The target is a bacterial nucleoid-associated protein of the YbaB/EbfC family.

Target sequence: MRKFRQATHNKIKTLHFKNNPKKYMFNKIKTIKDARKQAKGLQNALSDVTAEGSGGSGGAVRITIDGNQRVLAVLIDDRALHADKSKLEDAVKDAVNDAIKNVQRKAVMKMKDLGGMDAFKGLGL

Starting minibinder sequence: MSESERRRMIRTMYRFIRLVDLAARAVDEEDEDEEDEDDGNGEVIEIFLREIRRSARPILRAA

Modelled complex:
């Protein structure tokens, strides 16, 4: 009898799904595919956002990334190559973190310009 | 917007994009196997939808 109360609650969910199993799954798939279109639009907009970060003495390491965090370019000045290994590693780390910070600021501004919150409301989420 | 709020918003946006892409890939594979109506696949889709909704909530509430 104790299982009956828990099974009754689960049975109601199960009966609802079984009444229209293919339509229920199709609506879920459609919802996911609609969300994919919005996410692809966001990805495309973020790809238009790029920023450069720098690190090391005199900005000897420069890294360009886009709003989807893809690295587009890495430029290392010869003077960074004369530094010891740990200083070069620090310069690269600083350039990456600086690029990420800069692109994130631009990406947030891009989202605000596109009315990004309203776009997510259209997903039925 | 503070640096921490900006970082959180960005992280939420990337998580949303990755979750939706993963869910869409799973759905595309299921469409190719129409004869295979596995309840296990339906449970995975429900988990993706739940996580997508969780990812979108902070974005929708951001002022």
């Amino acid at each position: 009898m104790r299982k009956f109360r828990q099974a009754t609650h689960n049975k109601i969910k199960t009966l609802h799904f079984k009444n229209n199993p293919k339509k229920y799954m199709f609506n879920k798939i459609k919802t996911i595919k609609d969300a994919r279109k919005q996410a692809k639009g966001l990805q495309n907009a973020l790809s238009d956002v790029t920023a450069e970060g720098s690190g090391g003495s005199g900005g000897a390491v420069r890294i360009t990334i886009d709003g989807n965090q893809r690295v587009l370019a890495v430029l290392i000045d010869d003077r960074a190559l004369h530094a010891d290994k740990s200083k070069l590693e620090d310069a690269v780390k600083d350039a990456v973190n600086d690029a990420i910070k800069n692109v994130q600021r631009k990406a947030v501004m891009k989202m605000k310009d596109l009315g990004g919150m309203d776009a997510f409301k259209g997903l039925g989420l | 917007m503070s640096e921490s709020e900006r970082r959180r918003m960005i992280r939420t946006m990337y998580r949303f994009i990755r979750l939706v892409d993963l869910a869409a890939r799973a759905v595309d594979e299921e469409d190719e196997d129409e004869e295979d109506e596995d309840d296990g696949n339906g449970e995975v889709i429900e988990i993706f939808l739940r996580e997508i909704r969780r990812s979108a909530r902070p974005i929708l509430r951001a002022a």

Every structure and every effect on binding described here comes from computation, not experiment.

Problem: The binder's Arg6, in its first helix, lies against the target's Arg105 and Val108. Is R6F predicted to hurt binding?

Solution: No, it likely has no real effect, and the parent sequence stays. The variant has no reliable pose, so contacts cannot explain the tie.

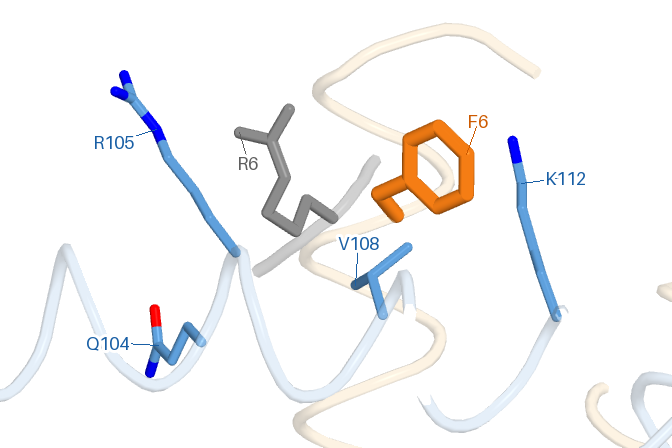
R6F beside target Gln104, Arg105, Val108 and Lys112, with the old side chain gray, the new one orange and target residues blue. These views use one predicted model apiece and draw its polar contacts as dashes; the discussion ignores those that don't recur across predictions.

Problem: In the binder's second helix, Gly42 grazes target Met25 and Ala56 grazes target Leu125. Is the G42N, A56V variant a poorer predicted binder than the parent sequence?

Solution: No, it is a better one, and both changes carry forward. Asn42 rests against Met25, while Val56 brushes Phe120 and Leu125. The larger side chains may fill spare room, though neither is tested alone.

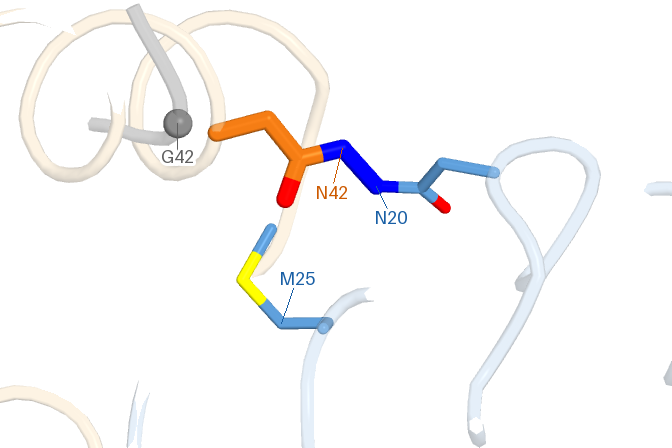
G42N with target Asn20 and Met25.

Problem: Binder Leu60 contacts target Met117 and Lys121. Does L60G belong under stronger, weaker or unchanged predicted binding?

Solution: Weaker, so Leu60 stays. No dependable pose emerges. Glycine probably gives up nonpolar contact and loosens the helix end.

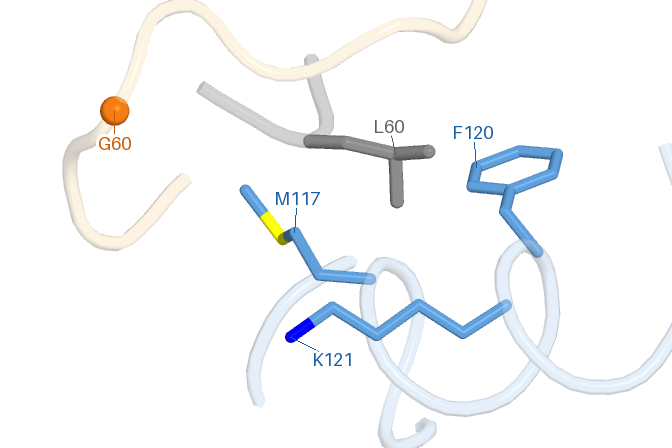
L60G overlaid on the parent's pose, near target Met117, Phe120 and Lys121.

Problem: This round combines F16I, E37D, L49H and L60R. Binder Phe16 meets target Ala39 and Phe120; Leu49 meets Lys28, Thr31 and Ile32; Leu60 meets Met117 and Lys121. The binder's loop residue Glu37 has no steady partner. Would these changes hurt predicted binding?

Solution: Yes, badly, and all are dropped. The pose is uncertain. Disturbing three hydrophobic contacts at once is a plausible cause, but no single change can be blamed.

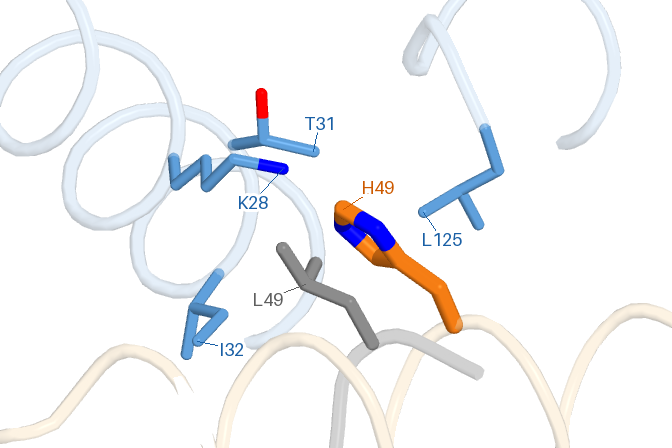
L49H overlaid on the parent's pose, near target Lys28, Thr31, Ile32 and Leu125.

Problem: Val20, in the binder's first helix, sits against target Ala35, Arg36 and Ala39. Is the V20S variant a poorer predicted binder?

Solution: No, it is better and becomes the parent sequence. Ser20 touches only Ala35, while binder Phe16 gains Ala35, Gln38 and Leu123. A smaller residue may let the helices settle closer, outweighing lost contacts with target Met111 and Met117.

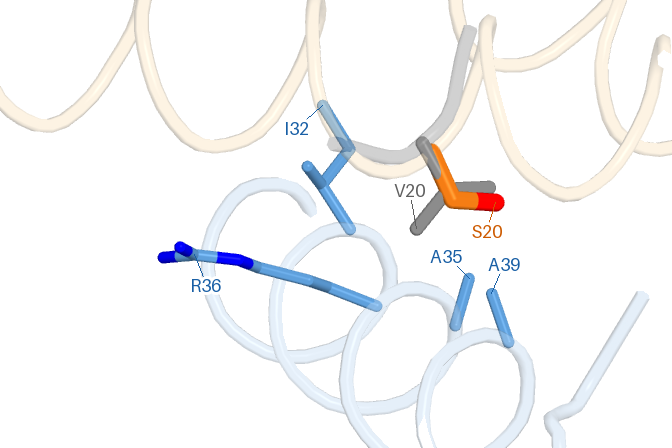
V20S with target Ile32, Ala35, Arg36 and Ala39.

Problem: Binder Met13 nestles against target Leu42 and Met111. Sort M13L by predicted binding: stronger, weaker or unchanged.

Solution: Much weaker, and it is discarded. Leucine touches the same residues, but the binder shifts position. Its branched shape perhaps fits less easily than methionine's flexible chain.

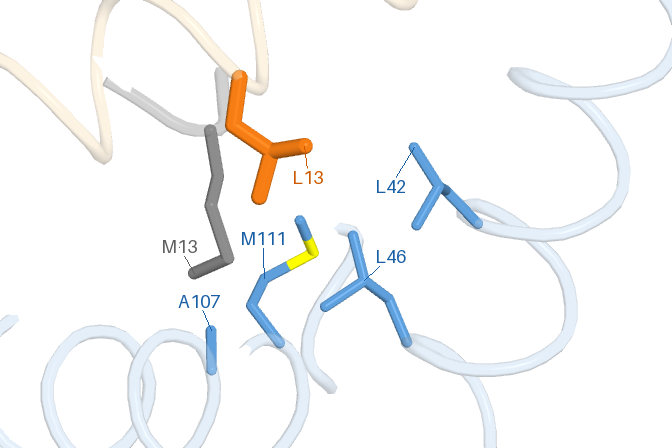
M13L with target Leu42, Leu46, Ala107 and Met111.

Problem: Binder Ser20 touches target Ala35, and Phe48, in the binder's second helix, has no lasting target contact. Are S20V and F48W together expected to hurt binding?

Solution: Yes, severely, and neither is kept. No trustworthy pose results. Valine undoes the earlier gain, but it previously allowed a defined pose, so the bulky tryptophan may add to the damage.

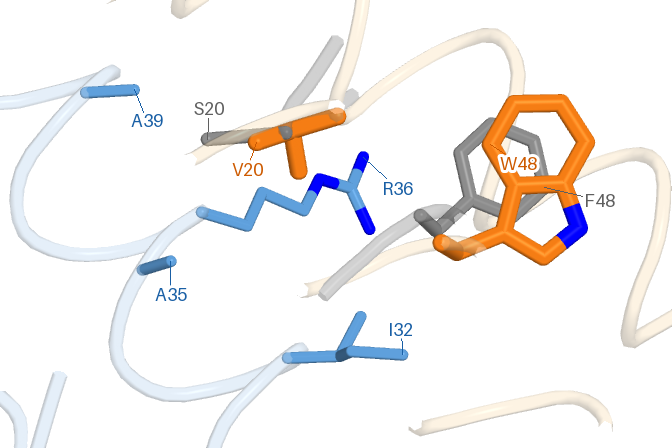
S20V and F48W overlaid on the parent's pose, with target Ile32, Ala35, Arg36 and Ala39.

Problem: Glu46, in the binder's second helix, lies along target Lys28 and forms a salt bridge with it. Is the E46L variant a poorer predicted binder?

Solution: Yes, far poorer, so glutamate stays. The pose becomes unreliable. Leucine cannot pair with lysine's positive charge, which suggests that this bridge helps anchor the helix.

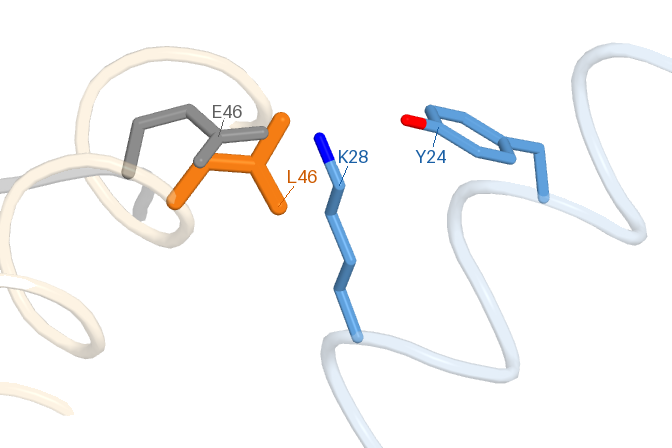
E46L overlaid on the parent's pose, near target Tyr24 and Lys28.

Problem: S20I replaces the binder serine that touches target Ala35. Is predicted binding stronger, weaker or unchanged?

Solution: Much weaker, and the change is rejected. The binder has no convincing placement. Isoleucine, branched like valine and larger still, probably crowds the target helix.

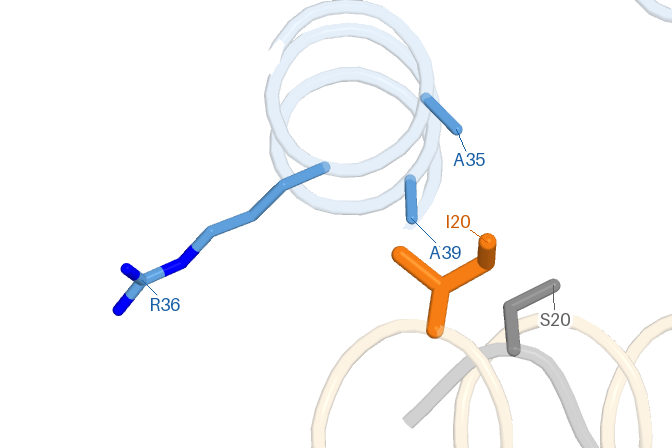
S20I with target Ala35, Arg36 and Ala39.

Problem: Would S20A, at the same binder position facing target Ala35, hurt predicted binding?

Solution: No, it should actually help, and it carries forward. Ala20 keeps the Ala35 contact. Elsewhere a few contacts lapse, but binder Met13 reaches target Leu46 and binder Arg53 hydrogen-bonds to the backbone of target Leu125. Alanine likely suits because it is small, nonpolar and more favorable to helices than serine.

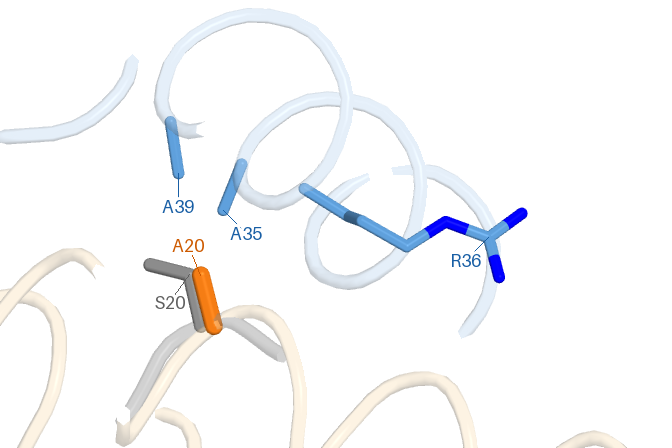
S20A with target Ala35, Arg36 and Ala39.

Problem: Binder Ile52 touches target Ala35, while binder Arg53 lies against target Leu125 and hydrogen-bonds to its backbone. Is the I52L, R53K variant a poorer predicted binder?

Solution: Yes, it is poorer, and the parent sequence stands. Leu52 keeps Ala35 and adds Leu125. Lys53 still touches Leu125 but lacks the hydrogen bond. That loss may matter, although the two changes are not separated.

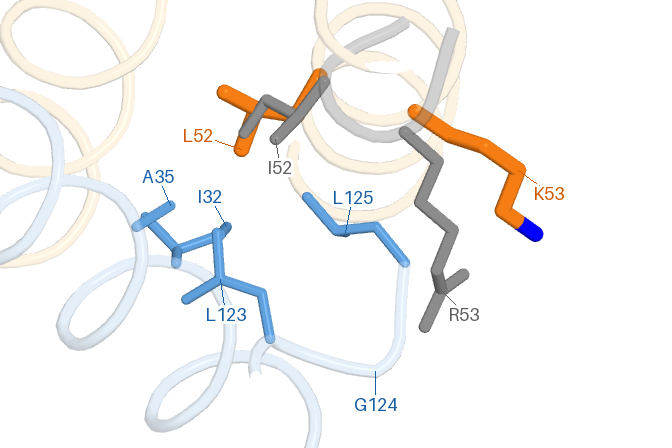
I52L and R53K with target Ile32, Ala35, Leu123, Gly124 and Leu125.

Problem: Ile17, in the binder's first helix, rests on target Leu42 and Gln43. Sort I17V by predicted binding: stronger, weaker or unchanged.

Solution: Much weaker, so isoleucine stays. Val17 touches only Ala39, and binder Arg53 loses its hydrogen bond to the target. One carbon shorter, valine seems unable to reach isoleucine's partners.

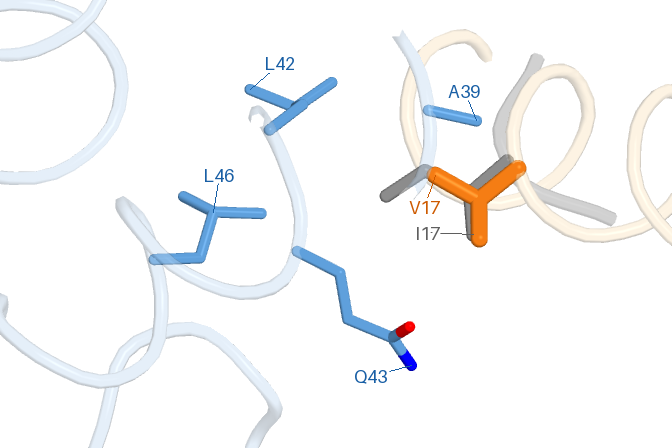
I17V with target Ala39, Leu42, Gln43 and Leu46.

Problem: Binder Asp28 forms salt bridges with target Lys33 and Arg36. Is D28Y predicted to hurt binding?

Solution: Yes, greatly, and it is dropped. Tyr28 only skims Ile32, Lys33 and Arg36, and binder Asn42 and Ile45 lose target Met25. A neutral ring is probably a poor substitute for an acid beside this positive patch.

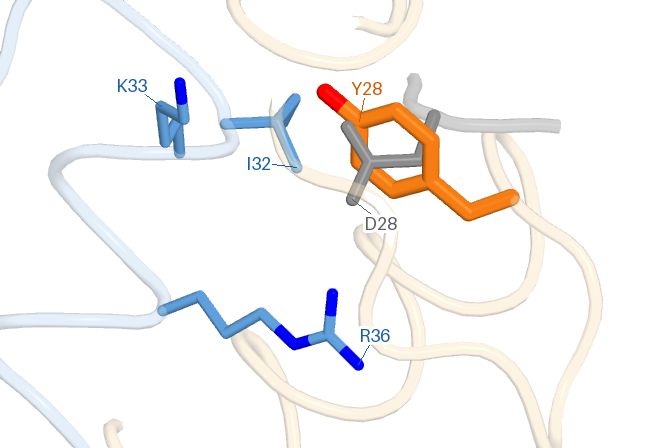
D28Y with target Ile32, Lys33 and Arg36.

Problem: This round makes F16V, V27S, D39N and I59T. Binder Phe16 contacts target Ala35, Gln38, Ala39, Phe120 and Leu123; Val27 contacts Ile29 and Ile32; Ile59 contacts Phe120. Binder Asp39 has no steady partner. Is the variant a poorer predicted binder?

Solution: Yes, far poorer, and nothing is kept. No reliable pose is found. Three hydrophobic side chains shrink or turn polar, which likely erodes the interface, but their separate effects are unknown.

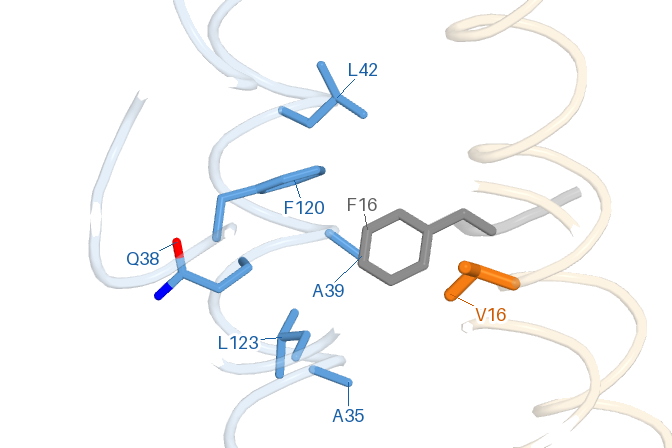
F16V overlaid on the parent's pose, near target Ala35, Gln38, Ala39, Leu42, Phe120 and Leu123.

Problem: Binder Met9 touches target Met111, Ile10 touches Gln104 and Val108, and Ala24 touches Arg36, while the binder's Glu37 has no regular contact. With M9L, I10V, A24G and E37V together, is predicted binding stronger, weaker or unchanged?

Solution: Stronger, and all four carry forward. Leu9 spans Val108 and Met111, Val10 keeps only Gln104, Gly24 grazes Ile32 and Arg36, and Val37 still has no steady partner. Binder Val27 gains target Lys33. The first helix may sit more snugly, but no single change can take the credit.

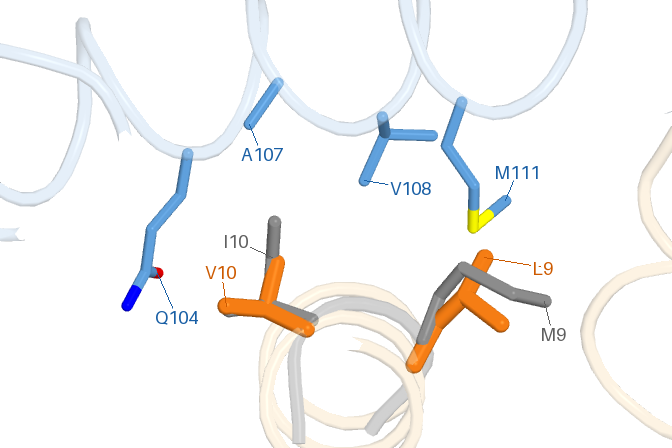
I10V and M9L with target Gln104, Ala107, Val108 and Met111.

Problem: Thr12, in the binder's first helix, makes no consistent target contact. Would T12A hurt predicted binding?

Solution: No, there is likely no real effect, and the parent sequence is retained. Ala12 also lacks a steady partner, and contacts gained and lost elsewhere appear to balance.

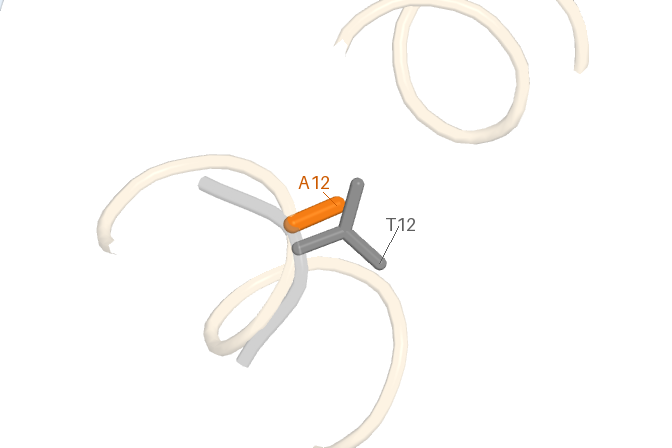
T12A, with no target residue close enough to draw.

Problem: In the current parent sequence, binder Met13 lies against target Ala107 and Met111. Is the M13L variant a poorer predicted binder here?

Solution: Yes, far poorer, and methionine stays. Leu13 keeps Met111 but trades Ala107 for Leu42, while binder Phe16 loses target Gln38 and Val56 loses Leu123. A large predicted loss in both backgrounds suggests that shape matters here beyond hydrophobicity.

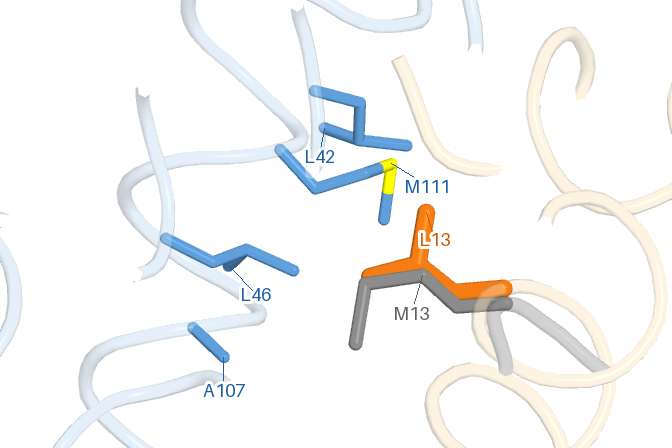
M13L with target Leu42, Leu46, Ala107 and Met111.

The best design carries M9L, I10V, V20A, A24G, E37V, G42N and A56V. It has a confidently modelled interface and is predicted to bind far better than the start.

Final sequence: MSESERRRLVRTMYRFIRLADLAGRAVDEEDEDEEDVDDGNNEVIEIFLREIRRSVRPILRAA

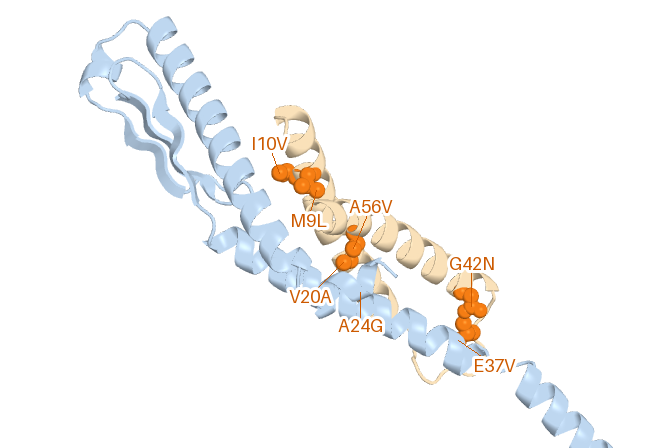
The final complex, with the target pale blue, the binder pale orange and side chains that differ from the start as orange spheres.

The predictions favor a closely fitted hydrophobic face on the binder's two helices. It needs flexible Met13 against target Ala107 and Met111, the reach of Ile17 toward Leu42 and Gln43, and a small residue at position 20, preferably alanine, opposite Ala35. Binder Leu60 should keep its bulk beside target Phe120 and Lys121. Binder Phe16, Val27, Leu49 and Ile59 also look worth keeping, though they are changed only in groups.

Around that face, the predictions favor acids opposite the target's positive charges: binder Asp28 near Arg36 and binder Glu46 near Lys28. They disfavor removing either acid, placing a branched side chain at position 20, substituting leucine at 13, shortening Ile17 or reducing Leu60 to glycine.